# An antibody Fv interface with Sigma 54 modulation protein

## The starting interface

The starting design is an antibody Fv modelled against Sigma 54 modulation protein / S30EA ribosomal protein from Nitrobacteraceae. Its heavy-chain CDR-H3 pairs with a target strand beside a helix, while light-chain aromatic residues cover the neighboring strands.

Target: MQIAPEITFEGSESSDAARSQILSEIERLETHHHRITGCRVKVIAPSHKHRHGVGFQVHIWLTMPPHENIVVNQSGTNDVRHEHAQVAIKDAFAALRRQVDSLAA

Starting design: VH: QVQLVQSGAEVKKPGASVKVSCKASGYTFTDYNINWMRQAPGQGLEWMGWISPGDGETTYADKFQGRVTFTLDTSISTAYMELSRLRSDDTAVYYCARDRSININFGFDKWGQGTLVTVSS VL: DVVMTQSPLSLPVTLGQPASISCRSSQSLDDDFFGSFLHWYLQKPGQSPQLLIYLASNRQWGVPDRFSGSGSGTDFTLKISRVEAEDVGVYYCMQSRQAPYTFGQGTKLEIK

Folding the sequences together gives this model.
Amino acid sequence: MQIAPEITFEGSESSDAARSQILSEIERLETHHHRITGCRVKVIAPSHKHRHGVGFQVHIWLTMPPHENIVVNQSGTNDVRHEHAQVAIKDAFAALRRQVDSLAA
Amino acid sequence: QVQLVQSGAEVKKPGASVKVSCKASGYTFTDYNINWMRQAPGQGLEWMGWISPGDGETTYADKFQGRVTFTLDTSISTAYMELSRLRSDDTAVYYCARDRSININFGFDKWGQGTLVTVSS
Amino acid sequence: DVVMTQSPLSLPVTLGQPASISCRSSQSLDDDFFGSFLHWYLQKPGQSPQLLIYLASNRQWGVPDRFSGSGSGTDFTLKISRVEAEDVGVYYCMQSRQAPYTFGQGTKLEIK
């Protein structure tokens, strides 16, 4: 079953590459977790005011009954690798997968 | 199963320090911030701050800045809160709790059992 | 600091009847992605607080469906549709919109 995720971008135009990456991550989750009913993702670009030490933030809100809501916020302030959206997205979904996998166990 | 287990009750004299431990189990310790709260006898809850086990970053409520220190031992999934220069009005039950969500606070979904710290001469 | 004000502070309720607790913040707690950063806890006698409702209206796993939350902006409500003996304790709202995170004064619910 494939859900219709909601993907939004702030502080930059939407990116086809980032959107495709997010969709691929969601499909990977659905392979093992067919109870996923919704996924909302927001990618927030770094501010011009905070050039160094500030990267992309990624917010994920996953709906998977019976646990209702599983949420990840990948901060842009703790890891210089997050100056790249691809890395921030990957790390956010890795954290999400750890949560989802532990609930399924 | 997710658990936070705190160290036992402490009795201290004014001017001393206390260090309360909070051992986590049942989840990936480095994914979730640990918050510290306290509750004086018969009073409400007061947030003291948090520490991120992922990168060691801390935030302290201004009221406690300069007297409280949060530390970690990630090898044993344990957080510590040390409060120095104790006063009688520091008598309270101290709680650790984790954020419900990763790197954002949607409330605290797991709490330690609490540690009573009594400060008396 | 965001000031959180609960009412009533004392709430005697007849078993089986509904109960309602109000929480007001000195600033808006809303976020356009997550909703409102307002959470409800119950502290039963002699126990640690337990999360009931997060982000104003989401019931934490394991919490009975007789508990519900609502509100946005600065005004929030926790409702219990039918009070049971196990619901006795002190109810707190808390905001996490900005540090320092702050709690309401608490509402003591008792069976009369």

All structures and binding outcomes here are predicted by computation rather than measured. Numbering is sequential along each chain, not by an antibody scheme. Each design is made from, and compared with, the incumbent: the best design so far.

## Heavy-chain periphery

Heavy-chain D31F + light-chain L55V ranks about level with the starting design, which remains the incumbent. The salt bridge to target R98 gives way to a phenylalanine that only grazes R98 and S102, and the shorter valine scarcely reaches target W61. CDR-H3 loses contacts while CDR-L1 gains some, which may partly compensate.

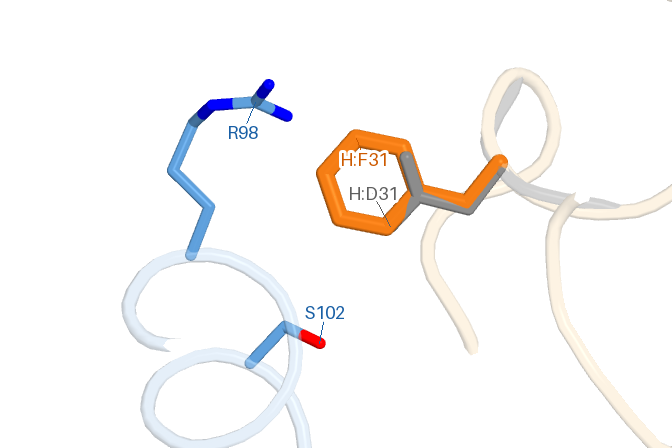
Heavy-chain D31F near target R98 and S102, with the old binder overlaid on the new pose (old side chain gray, new orange, target residues blue). Dashes in these pictures mark polar contacts in a single prediction; a bond that most other predictions lack is treated as absent in the text.

Heavy-chain E57R is computed to be neutral and is not kept. Glutamate only brushes target N78, whereas arginine rests against it and hydrogen-bonds to target T77. These extra loop contacts bring no evident benefit.

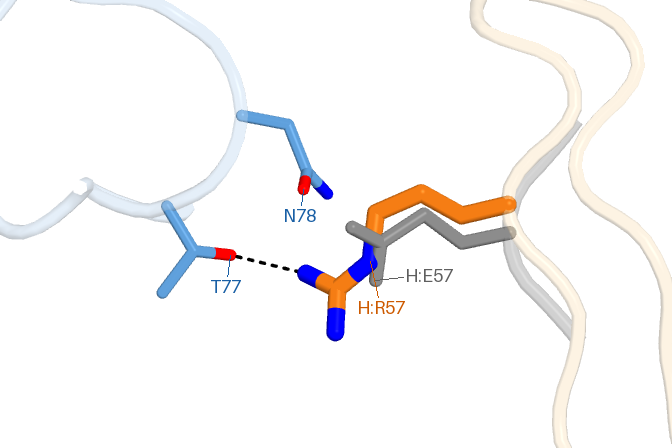
Heavy-chain E57R beside target T77 and N78.

## CDR-H3 and CDR-L1 on the strands

Heavy-chain S101N+F106Y ranks far worse and is dropped. In the incumbent, both positions touch target V71, and the phenylalanine also meets target W61. The variant has no reliable pose; added bulk or a buried polar group could be responsible, but the edits cannot be separated.

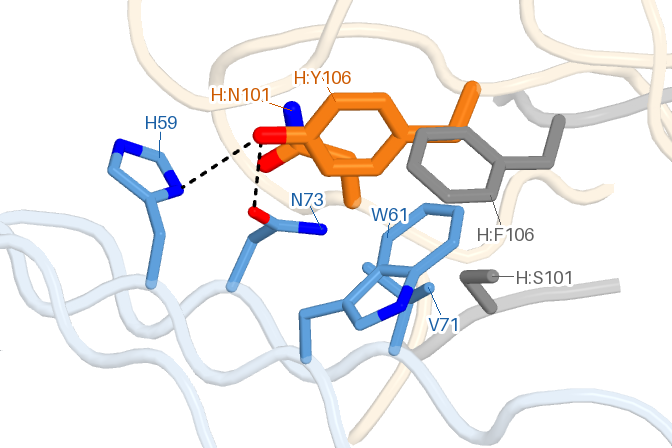
Heavy-chain S101N+F106Y with target H59, W61, V71 and N73.

Light-chain F33Y makes the design far less likely to bind, by the model. The phenylalanine lies against target R40, K42, H59 and W61, with a backbone hydrogen bond to R40. One added hydroxyl leaves the complex uncertain, suggesting a snug site with little room at the ring's tip.

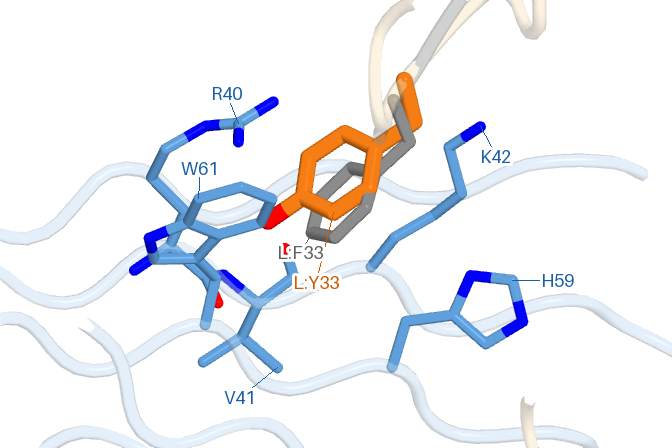
Light-chain F33Y, overlaid on the earlier pose, among target R40, K42, H59 and W61.

Heavy-chain F106V + light-chain F33I is computed to be strongly unfavorable. Two rings that contact target W61 become branched aliphatic groups, and no dependable placement emerges. The preceding design makes the light-chain edit a plausible cause, though this pair does not isolate it.

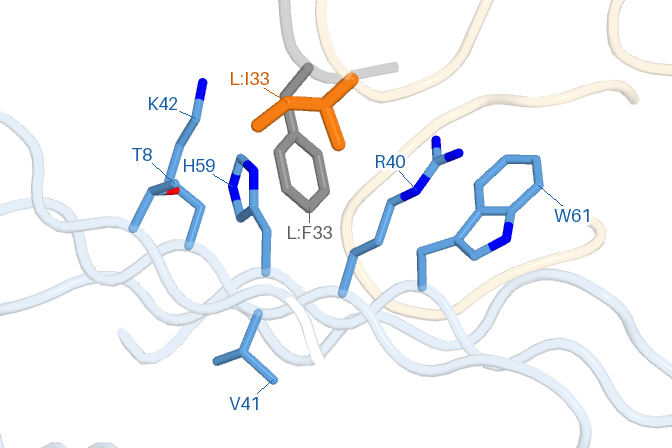
Light-chain F33I with target R40, K42, H59 and W61.

Heavy-chain R100Y ranks far worse. Arginine hydrogen-bonds to the backbone of target N69, an interaction that a rigid tyrosine may be unable to reproduce. The variant's own contacts are too uncertain to check this.

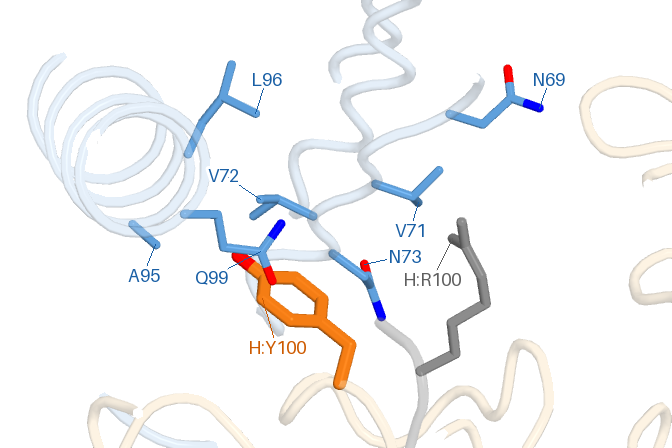
Heavy-chain R100Y, overlaid on the earlier pose, near target N69, V71 and Q99.

## The flanking loop and helix

Light-chain W61S leaves the design about as likely to bind, by the model, so the incumbent stands. Tryptophan's packing against target P66 and H67 is exchanged for contact and a backbone hydrogen bond with target E68, while light-chain Y54 releases target N69. Gains and losses appear to cancel.

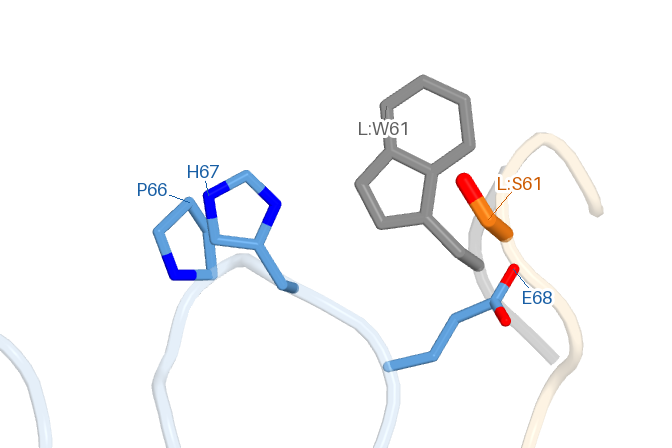
Light-chain W61S beside target P66, H67 and E68.

Heavy-chain Y32F ranks better and becomes the incumbent. Tyrosine hydrogen-bonds to Q99 on the target helix; phenylalanine simply packs against it. The hydrogen bond may not repay the cost of stripping water from the hydroxyl.

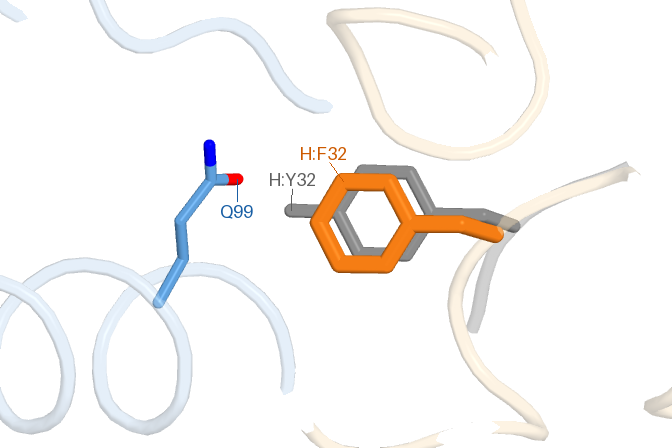
Heavy-chain Y32F next to target Q99.

## Across the central strands

Heavy-chain F32Y + light-chain F33L is far less likely to bind, by the model, and is discarded. It restores the hydroxyl near target Q99 and removes the ring lying on target H59 and W61, leaving no trustworthy pose. Since the reversion alone would only recreate the starting design, leucine probably accounts for much of the loss.

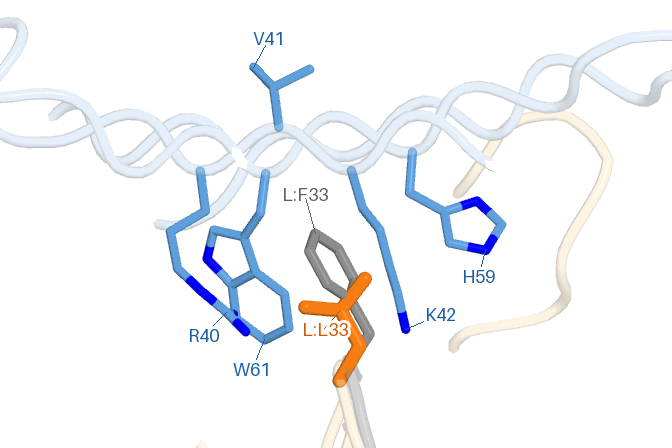
Light-chain F33L, overlaid on the earlier pose, among target R40, K42, H59 and W61.

Heavy-chain N103G is computed to be favorable and is carried forward. Glycine keeps the backbone hydrogen bond to target N73 but gives up asparagine's packing and side-chain hydrogen bond there. Lost contacts do not explain a gain; glycine may let the loop adopt its shape with less strain.

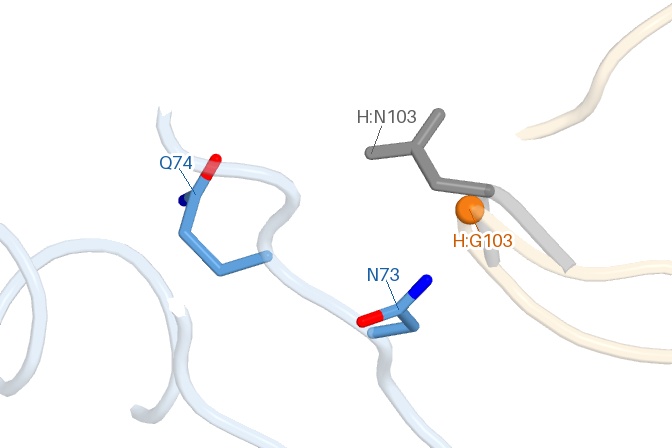
Heavy-chain N103G beside target N73 and Q74.

Heavy-chain F106V ranks better and joins the incumbent. Valine retains contact with target V71 but not W61. Heavy-chain S101 gains a hydrogen bond to the target V71 backbone as heavy-chain I102 loses its own, along with its contact with target V72. Light-chain F33 now also reaches target I60, so the smaller residue may let the interface resettle. This further implicates light-chain F33I in the earlier pairing, although the background differs.

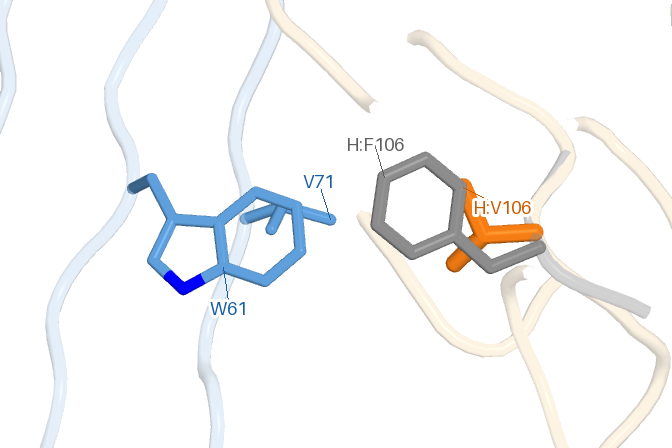
Heavy-chain F106V with target W61 and V71.

Heavy-chain R100N + light-chain F33S is computed to be highly unfavorable. It removes both the arginine that reaches the target N69 backbone and the ring spanning target R40–K42 and H59–W61. The complex cannot be placed reliably, and either loss might suffice.

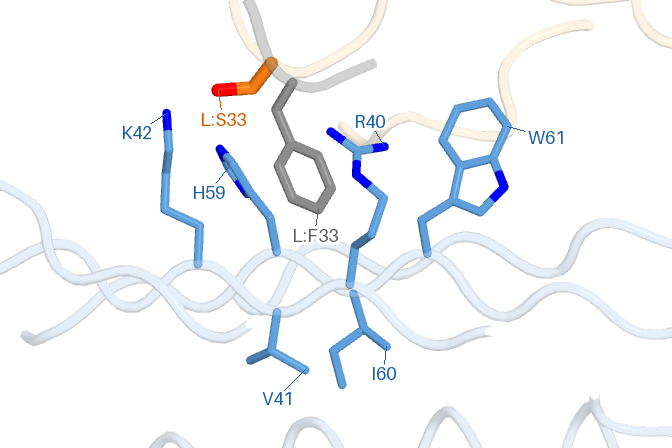
Light-chain F33S, overlaid on the earlier pose, with target R40–K42 and H59–W61.

## Around target W61 and N69

Heavy-chain S101G + light-chain N58H is more likely to bind, by the model, and both edits are kept. Histidine preserves asparagine's hydrogen bond to target N69 and adds packing against target W61. Glycine surrenders serine's hydrogen bond and most of its contact with target V71, but heavy-chain I102 regains its backbone pairing with V71 and its packing against target V72. Either edit, or both, could supply the benefit.

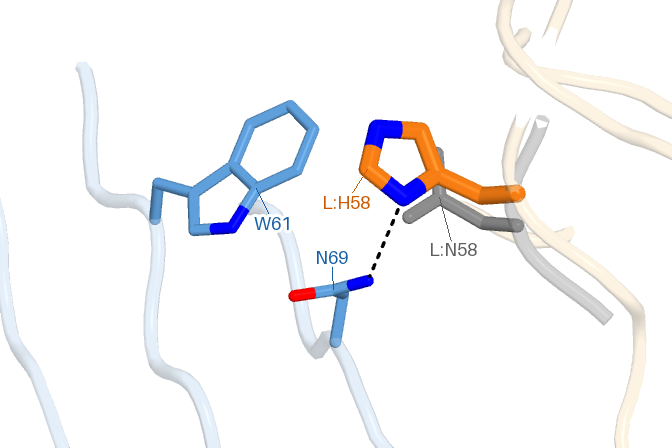
Light-chain N58H with target W61 and N69.

Light-chain F33D+Y54L ranks far worse. Aspartate forms a salt bridge with target K42, yet sheds much of the ring's packing and sits near the like-charged target E10. Leucine loses tyrosine's hydrogen bond and packing with target N69, and other contacts shift. The new charge pair apparently cannot offset these combined costs.

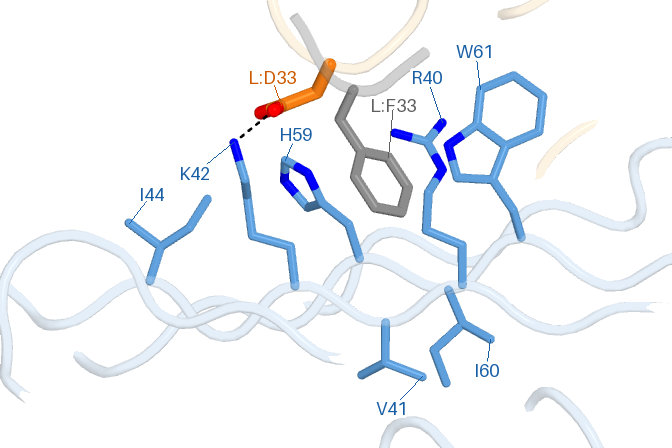
Light-chain F33D among target R40, K42, H59 and W61.

Heavy-chain R100K + light-chain L55G is much less likely to bind, by the model. Lysine keeps the charge but may miss arginine's hydrogen bond to the target N69 backbone, while glycine removes the side chain resting on target W61. With no credible pose, the cause remains unresolved.

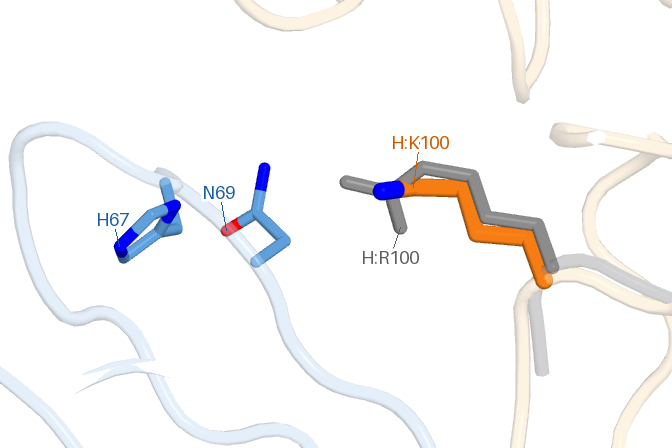
Heavy-chain R100K, overlaid on the earlier pose, near target H67 and N69.

## The whole interface

The best design carries heavy-chain Y32F+S101G+N103G+F106V and light-chain N58H. It ranks far better than the start, with a confidently predicted interface.

Final design: VH: QVQLVQSGAEVKKPGASVKVSCKASGYTFTDFNINWMRQAPGQGLEWMGWISPGDGETTYADKFQGRVTFTLDTSISTAYMELSRLRSDDTAVYYCARDRGIGINVGFDKWGQGTLVTVSS VL: DVVMTQSPLSLPVTLGQPASISCRSSQSLDDDFFGSFLHWYLQKPGQSPQLLIYLASHRQWGVPDRFSGSGSGTDFTLKISRVEAEDVGVYYCMQSRQAPYTFGQGTKLEIK

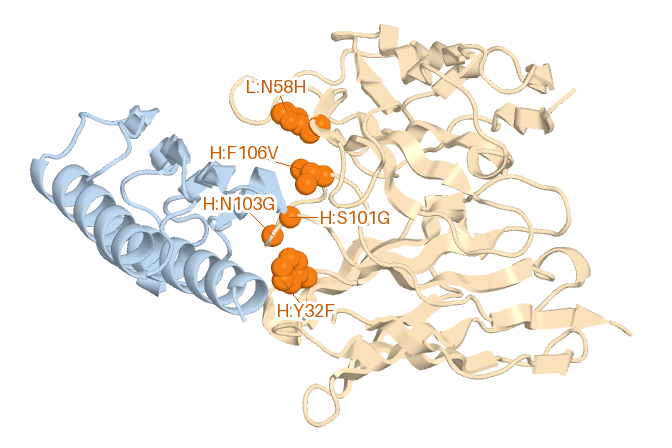
The final complex, with the target pale blue, the binder pale orange and side chains that differ from the start as orange spheres.

The predictions favor phenylalanine at light-chain 33, spread across target R40–K42 and H59–W61, and arginine at heavy-chain 100, bonded to the target N69 backbone. Every design replacing either ranks far worse, although only light-chain F33Y and heavy-chain R100Y are tested alone.

Along target V71–N73, they favor backbone pairing through heavy-chain I102, with small residues nearby: glycine at 103, valine at 106 and possibly glycine at 101. Phenylalanine suits heavy-chain 32 against target Q99. Light-chain Y54, L55 and H58 supply packing and hydrogen bonds around target W61 and N69, though their individual contributions are not isolated.

Extra peripheral contacts offer little predicted benefit. The edits to avoid are those that disturb the central arginine or trade the light-chain F33 ring for a hydroxylated, aliphatic or charged side chain.